# Nanobody replacements against the flagellar secretion chaperone FliS

The target, FliS from Nitrospirota: MKNEAVTQYRENNIASASPEETVLMLYNGAIKFLRDALGEVGRNTENKIILIDKSLKIIEYLQSCLNMEKGGEIAHNLNDLYDYIMVQITRANFKNDATMINEVIRLLLPIRDAWAEICRKGSRKPSPLPYGGKSEEAQSTKKIAVSV

The starting nanobody (VHH): QVQLVESGGGSVQAGGSLRLSCAASGYTSSITGYGWFRQAPGKEREGVAALNTRAGITYYADSVKGRFTVSLDNAKNTVYLQMNSLKPEDTALYYCAAAVGKGKYAVFYVNNAYWGQGTQVTVSA

Backbone model:
Amino acid sequence: MKNEAVTQYRENNIASASPEETVLMLYNGAIKFLRDALGEVGRNTENKIILIDKSLKIIEYLQSCLNMEKGGEIAHNLNDLYDYIMVQITRANFKNDATMINEVIRLLLPIRDAWAEICRKGSRKPSPLPYGGKSEEAQSTKKIAVSV
Amino acid sequence: QVQLVESGGGSVQAGGSLRLSCAASGYTSSITGYGWFRQAPGKEREGVAALNTRAGITYYADSVKGRFTVSLDNAKNTVYLQMNSLKPEDTALYYCAAAVGKGKYAVFYVNNAYWGQGTQVTVSA
């Protein structure tokens, strides 16, 4: 992700991505940072913490984009789930616990798979269920403090 | 900038109690959480207890759970660590940390937190 070629590719793809594709890319990014952090457990504690923080910031952004007024029960349920996930991320980071990091990944995967299914069907729907009417398209890199 | 001043360290016999204080000043509105860390000679710094101020959540290392309590006086921007039933293995230099950021949850690392100078806790057998 910090590679110049990869960064340029992502910027070009983000500019053309649908809202659904943007959400999927954010889930994939959060999971990737957590998986990279697993590789740092017991090797580079500071880098592990930074990678988990990048994942945390993506989840915070996803939560901030929820349409709580128009997204109904699904938006409220996702909001609560994101709170739980972010609590578990911060606990995993504080305890330096690889098992807890894996548990967070297992919670994220089904949600990511659901978005991948939406994207594979190939149509831009009028607002993804809980994110319609509020989220800004293709603005993920502006709001996520992944580069610090 | 955020500045942190620890106090309350000292010497105590095993089974005793101490209360550490950490007063924060400066841009305290940017603080997402406070943490207590400790480092014994020859060991890595480890997390002891932390409080996530915006989420209202506390964390404890397994070795201190049930014996230590972290709390915050928000009006004074002062975080406390009440340490009960102290053991010789609790001997360490204790650091207060303040994580800063825009998010709801605190993550502590060198570039994302302010650190105090530390206060020594010594527990004799």

The site is mostly helical. One stretch of FliS runs from Glu46 to Glu60, mixing charged residues with Ile49, Ile50 and Leu56, and a second runs from Asp83 through Val87 and Thr90 to Phe94 and Lys95. The nanobody's CDR3 reaches both, while CDR2 and two framework residues meet the far end of the second.

All structures and outcomes here are computed predictions, and none comes from an assay. Numbering is sequential along each chain, with no antibody scheme. Every replacement is in the nanobody, and each design is built on the current lead and compared with it.

## Val110Pro

With Val110Pro, the modelled interaction gets stronger. In CDR3, valine rests against the target's Glu46 and makes a backbone hydrogen bond to it. Proline lies against the target's Ile49 instead, and the nanobody's Asn111 now bonds to Glu46. The ring restricts the backbone, which may hold the loop in a useful shape. This design becomes the current lead.

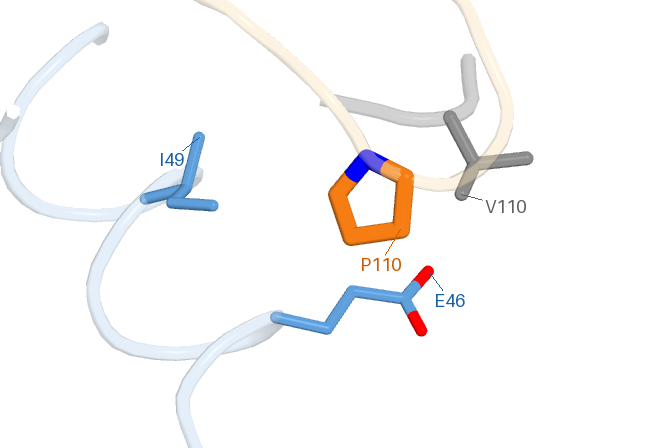
Val110Pro beside the target's Glu46 and Ile49, with the old side chain in gray, the new one in orange and target residues in blue. Dashes in these pictures mark polar contacts in a single prediction; the text goes by what most predictions agree on, which may be fewer bonds.

## Ala50Thr + Ile57Gln

Ala50Thr + Ile57Gln makes the modelled interaction much weaker, and no reliable pose emerges. In the lead, these CDR2 residues make nonpolar contacts, Ala50 with the target's Phe94 and Ile57 with its Val87. Adding polar groups could disturb either, but without a pose that is only a guess.

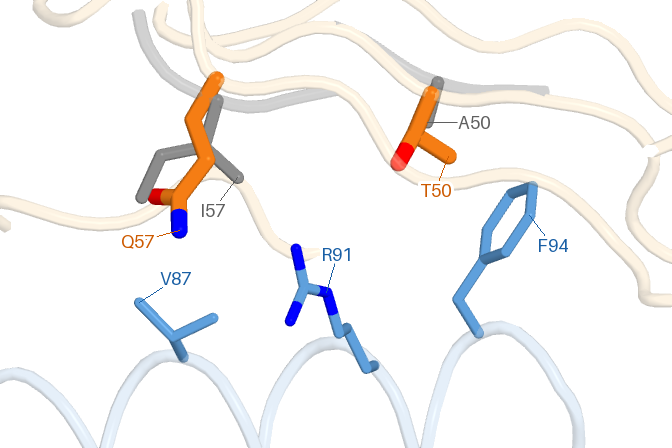
Ile57Gln and Ala50Thr laid onto the earlier design's pose, with the target's Val87, Arg91 and Phe94.

## Ile57Leu + Phe108Met + Tyr109Met

The modelled interaction weakens with Ile57Leu + Phe108Met + Tyr109Met. Leu57 keeps the contact with the target's Val87, and Met108, like the phenylalanine, only grazes FliS. Met109 still covers the target's Ile49, Ile50 and Asp53 but lacks tyrosine's hydrogen bond to Asp53. That loss may contribute, as may trading two rigid CDR3 rings for flexible chains.

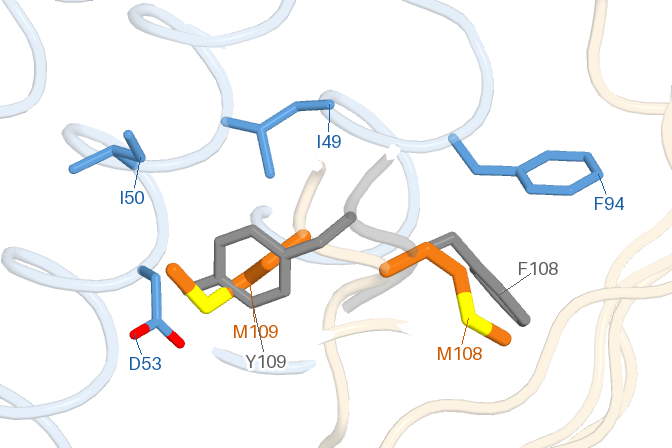
Tyr109Met and Phe108Met with the target's Ile49, Ile50, Asp53 and Phe94.

## Tyr105Pro + Phe108Gly

Tyr105Pro + Phe108Gly gives a far weaker modelled interaction, with no dependable placement of the nanobody. The lead's Tyr105 hydrogen-bonds to the target's Asp83 and leans on Met86 and Val87, which proline could hardly reproduce. Phe108 only brushes the target's Ile49, but proline and glycine together may also reshape CDR3.

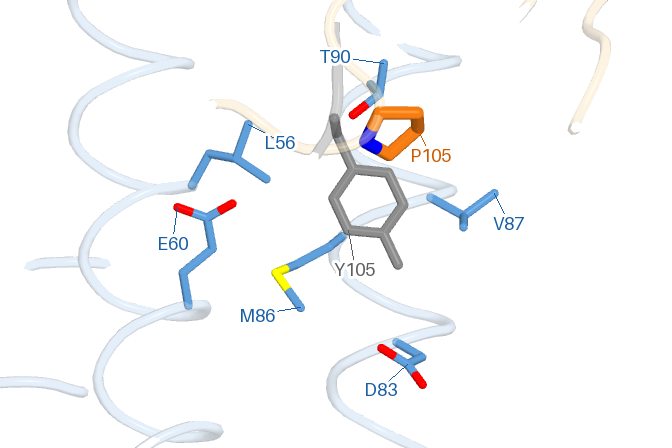
Tyr105Pro laid onto the earlier design's pose, among the target's Leu56, Glu60, Asp83, Met86, Val87 and Thr90.

## Pro110Met

After Pro110Met, the modelled interaction is much weaker and the pose is uncertain. Methionine is hydrophobic enough to suit the target's Ile49, which proline touches, so greasiness alone seems insufficient. Since valine also gives a defined pose, this position may need a compact residue that limits backbone motion.

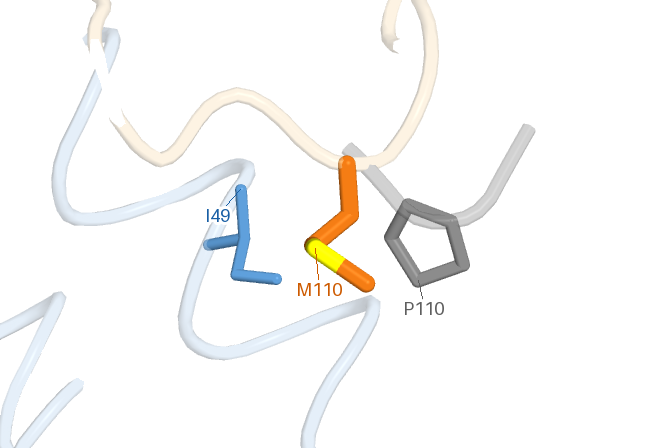
Pro110Met laid onto the earlier design's pose, next to the target's Ile49.

## Tyr59Phe + Ala106Lys

For Tyr59Phe + Ala106Lys, the modelled interaction weakens sharply. In CDR2, Phe59 keeps tyrosine's contacts with the target's Thr90, Arg91 and Phe94 and adds Val87. In CDR3, an alanine that skims Thr90 becomes a lysine close to the target's Lys57, and the nanobody's Asn111 loses its bond to Glu46. Repulsion between the lysines is a plausible cause, though neither replacement is tested alone.

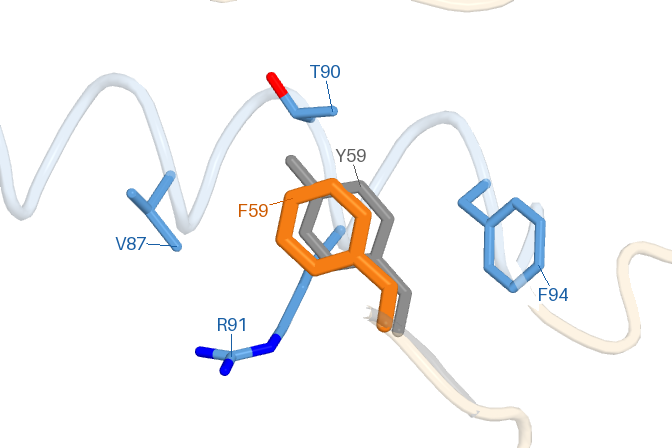
Tyr59Phe with the target's Val87, Thr90, Arg91 and Phe94.

## Tyr59Ile + Gly103Arg

Tyr59Ile + Gly103Arg makes the modelled interaction much stronger. Gly103 in CDR3 hardly reaches the target's Glu60, whereas arginine forms salt bridges with both Asp53 and Glu60. It also lies along the target's Lys57, but the two acidic partners probably outweigh that like charge.

Ile59 keeps the contacts with the target's Thr90, Arg91 and Phe94 and extends to Lys95, while the nanobody's Thr58 gains a backbone hydrogen bond to Arg91. Both loops gain contacts, so either replacement could matter. The pair is carried into the current lead.

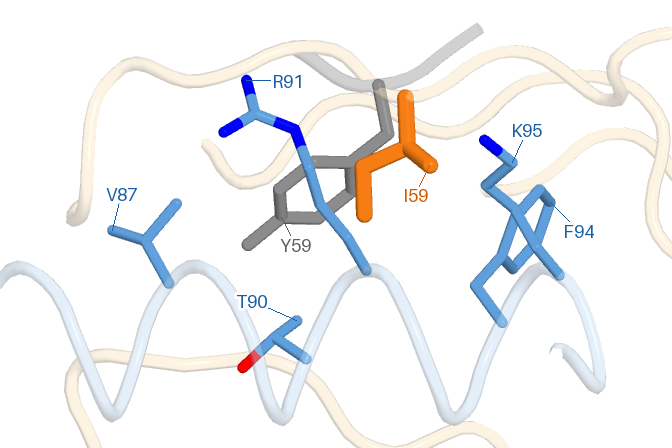
Tyr59Ile with the target's Val87, Thr90, Arg91, Phe94 and Lys95.

## Arg103Ser + Val107Ile + Tyr109Phe

With Arg103Ser + Val107Ile + Tyr109Phe, the modelled interaction gets weaker. Serine gives up both salt bridges, Ile107 loses valine's contact with the target's Asp53, and the nanobody's Lys104 no longer pairs with Asp83. Phe109 cannot hydrogen-bond to Asp53, although it spreads onto the target's Ile52, Leu56, Thr90 and Asn93. The new packing apparently fails to repay the lost polar contacts.

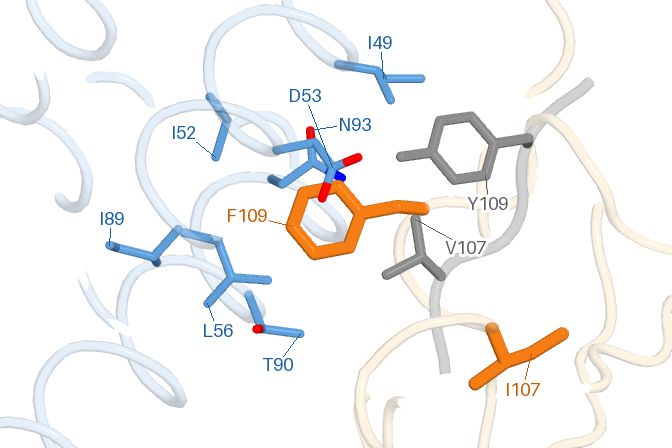
Tyr109Phe and Val107Ile, with the old binder laid onto the new pose, among the target's Ile49, Ile52, Asp53, Leu56, Ile89, Thr90 and Asn93.

## Ile57Leu + Phe108Asp

A much weaker modelled interaction follows Ile57Leu + Phe108Asp. In the current lead, Phe108 sits against the target's Phe94, while aspartate finds no lasting partner. Leu57 only skims the target's Val87, and the nanobody's Tyr109 loses Ile50 and its bond to Asp53. Putting a charge in place of an aromatic contact may unsettle this part of CDR3.

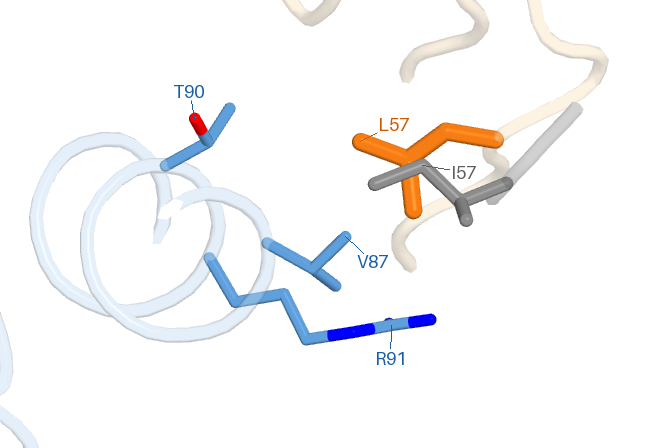
Ile57Leu with the target's Val87, Thr90 and Arg91.

## Thr32Asn + Ile57Tyr + Val107Ile

The modelled interaction strengthens with Thr32Asn + Ile57Tyr + Val107Ile. Tyr57 keeps the contact with the target's Val87 and adds a hydrogen bond to Thr90, suiting a spot where nonpolar and polar surfaces meet. Residue 107 moves from the target's Asp53 to Leu56, a more natural partner for isoleucine, and the nanobody's Tyr105 gains contact with Leu56 and a bond to Asp83.

Position 32, in CDR1, has no stable contact before or after. Individual contributions are unresolved, and all three replacements join the current lead.

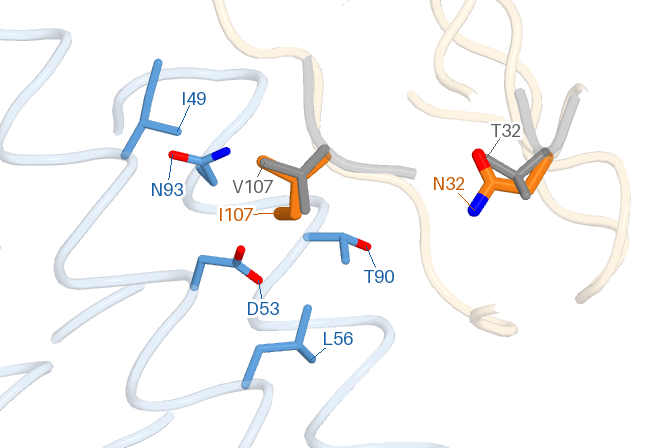
Val107Ile and Thr32Asn, with the target's Ile49, Asp53, Leu56, Thr90 and Asn93.

## Tyr57Ile + Arg103Gly + Phe108Leu

Tyr57Ile + Arg103Gly + Phe108Leu leaves the modelled interaction far weaker. Ile57 retains the target's Val87 but cannot bond to Thr90, Gly103 drops the bridges to Asp53 and Glu60, and Leu108 leaves Phe94 to graze Ile49. The nanobody's Thr58 also loses its bond to Arg91. With so much removed at once, the cost cannot be pinned on one position.

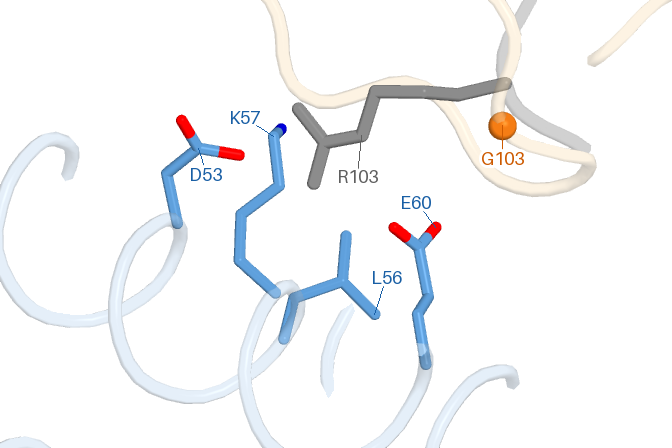
Arg103Gly with the target's Asp53, Leu56, Lys57 and Glu60.

## Asn111Leu

Asn111Leu leaves the modelled interaction about the same. The CDR3 hydrogen bond to the target's Glu46 disappears, and leucine makes no lasting contact in its place. That bond seems to add little, perhaps because water can satisfy the glutamate just as well. The current lead keeps Asn111.

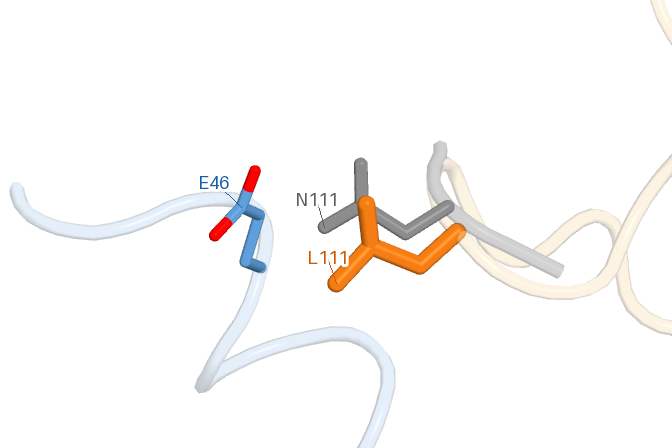
Asn111Leu beside the target's Glu46.

## Tyr57Glu + Ile107Ala + Pro110Arg

With Tyr57Glu + Ile107Ala + Pro110Arg, the modelled interaction becomes much weaker. Glu57 forms a salt bridge with the target's Arg91 but abandons Val87 and Thr90, and Ala107 loses Leu56. Arg110 contacts the target's Glu46 and bonds to it through the backbone, where proline only brushes Ile49. The nanobody's Thr58 and Tyr105 lose hydrogen bonds too, so the new pairings probably cannot cover the losses.

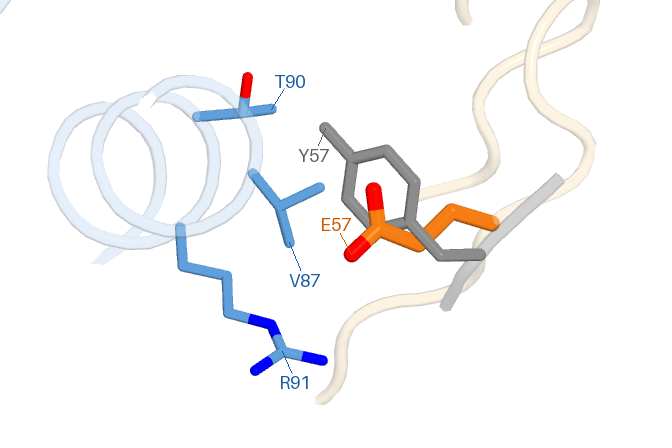
Tyr57Glu with the target's Val87, Thr90 and Arg91.

## Tyr105Lys

On its own, Tyr105Lys greatly weakens the modelled interaction. Tyrosine spans the target's Leu56, Met86, Val87 and Thr90 while hydrogen-bonding to Asp83. Lysine forms a salt bridge with Asp83 but keeps only Met86 of the other four. The pose shifts, breaking the nanobody's Tyr57 bond to Thr90 and its Arg103 bridge to Asp53. This suggests that the ring helps seat the whole interface, a job that a matching charge cannot do.

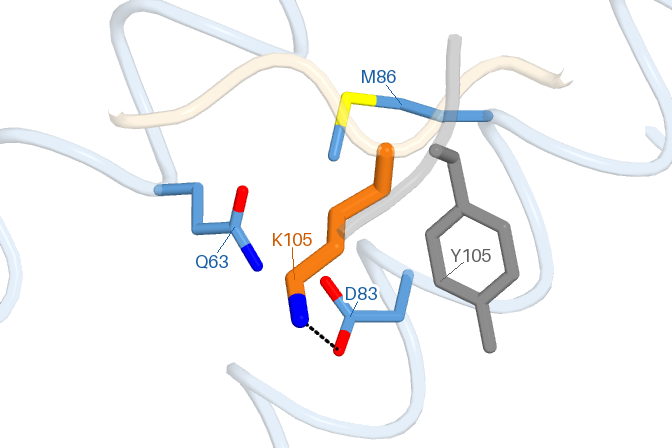
Tyr105Lys, with the old binder laid onto the new pose, near the target's Gln63, Asp83 and Met86.

## Thr58Ser + Tyr105Ile

The modelled interaction is weaker for Thr58Ser + Tyr105Ile. Ser58 in CDR2 preserves the backbone bond to the target's Arg91, which points toward position 105 as the cause. Isoleucine holds on to the target's Leu56 and Met86 but misses Val87, Thr90 and the Asp83 hydrogen bond. A shorter hydrophobic side chain seems to do only part of tyrosine's work.

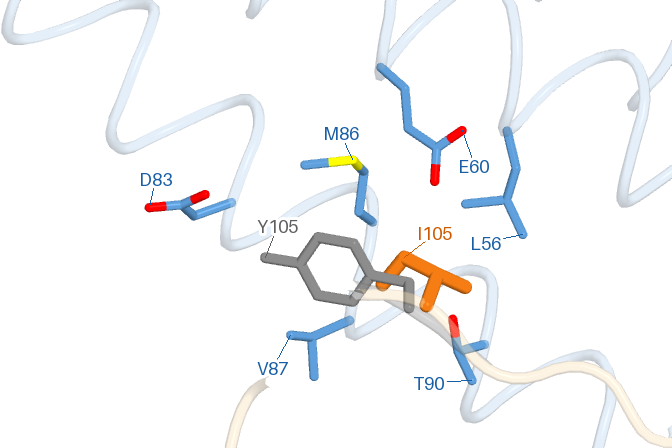
Tyr105Ile among the target's Leu56, Glu60, Asp83, Met86, Val87 and Thr90.

## Tyr57Asp + Ala106Pro + Ile107Val

Tyr57Asp + Ala106Pro + Ile107Val weakens the modelled interaction considerably. Asp57 loses the target's Val87 and Thr90 and finds nothing else. Pro106 skims Thr90 much as alanine does, while Val107 only brushes the target's Leu56, which the nanobody's Tyr105 also lets go. Thinner packing in both loops is a likely reason, and proline might strain CDR3 as well.

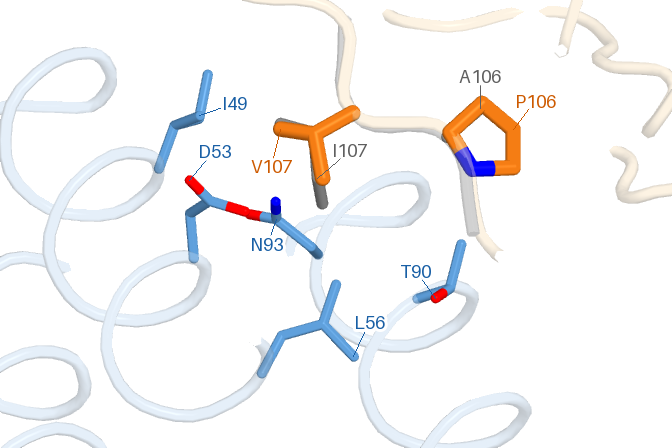
Ile107Val and Ala106Pro with the target's Ile49, Asp53, Leu56, Thr90 and Asn93.

## Thr58Asp + Tyr109Val

There is little change in the modelled interaction with Thr58Asp + Tyr109Val. Asp58 keeps the backbone bond to the target's Arg91. Val109 still touches the target's Asp53 but loses the hydrogen bond to it, along with Ile49 and Ile50. New contacts from the nanobody's Ile59 to Thr90, and from Ile107 to Asp53 and Thr90, may compensate. Tyr109 therefore looks less essential than its contacts suggest. The current lead stays.

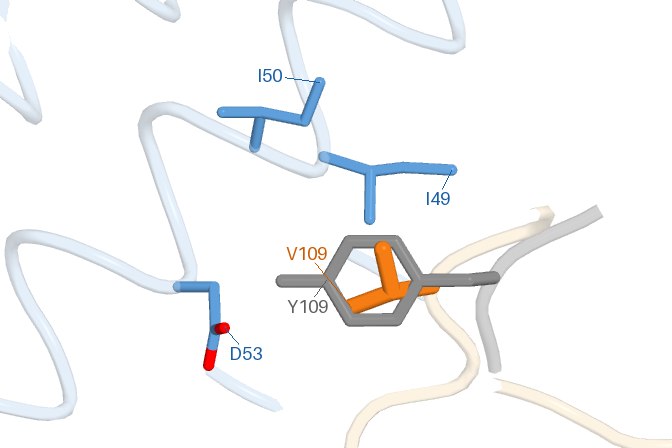
Tyr109Val with the target's Ile49, Ile50 and Asp53.

## Arg103His

Arg103His yields a weaker modelled interaction. Histidine lies against the target's Lys57 and Glu60 and hydrogen-bonds to Glu60, but both salt bridges are gone. The nanobody's Tyr57 and Tyr105 also lose their bonds to Thr90 and Asp83. This single replacement shows that arginine contributes, probably because histidine is shorter and mostly neutral and cannot span the two acids.

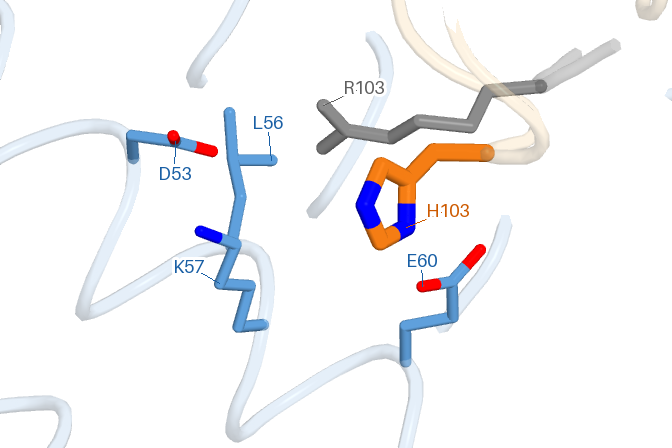
Arg103His with the target's Asp53, Leu56, Lys57 and Glu60.

## The best design and what FliS wants

The best design overall carries Thr32Asn + Ile57Tyr + Tyr59Ile + Gly103Arg + Val107Ile + Val110Pro. Its modelled interaction is much stronger than that of the starting nanobody, and its interface is predicted with confidence.

Its sequence: QVQLVESGGGSVQAGGSLRLSCAASGYTSSINGYGWFRQAPGKEREGVAALNTRAGYTIYADSVKGRFTVSLDNAKNTVYLQMNSLKPEDTALYYCAAAVGKRKYAIFYPNNAYWGQGTQVTVSA

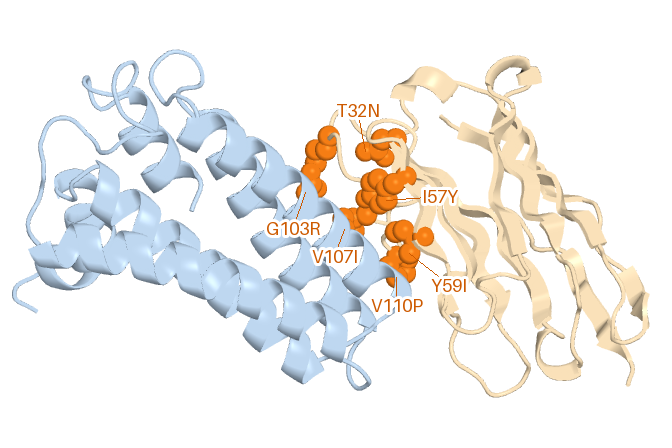
The whole final complex, with the target in pale blue, the binder in pale orange and side chains that differ from the start as orange spheres.

The predictions most clearly favor three CDR3 residues, each tested by a single replacement. Tyr105 supplies a ring across the target's Leu56, Met86, Val87 and Thr90, plus a hydrogen bond to Asp83. Arg103 supplies a long positive side chain between the target's Asp53 and Glu60. At 110, compact, rigid proline does better than valine or methionine.

Support for the rest comes from combined replacements or contacts alone. The predictions lean toward Tyr57 at the target's Val87 and Thr90, Ile107 against Leu56, and hydrophobic cover for Phe94 from the nanobody's Phe37, Ala50, Ile59 and Phe108. The nanobody's Lys104 and Asp62 add salt bridges to Asp83 and Lys95. Positions 58 and 111 look tolerant, and 109 accepts valine at least alongside Asp58.

The predictions disfavor designs that shorten Arg103, remove the ring at 105 or put a long, flexible residue at 110. Less certainly, they argue against acids at 57 or 108 and a lysine at 106, near the target's Lys57. Here, added charge fares well in the models when it finds partners without displacing existing packing.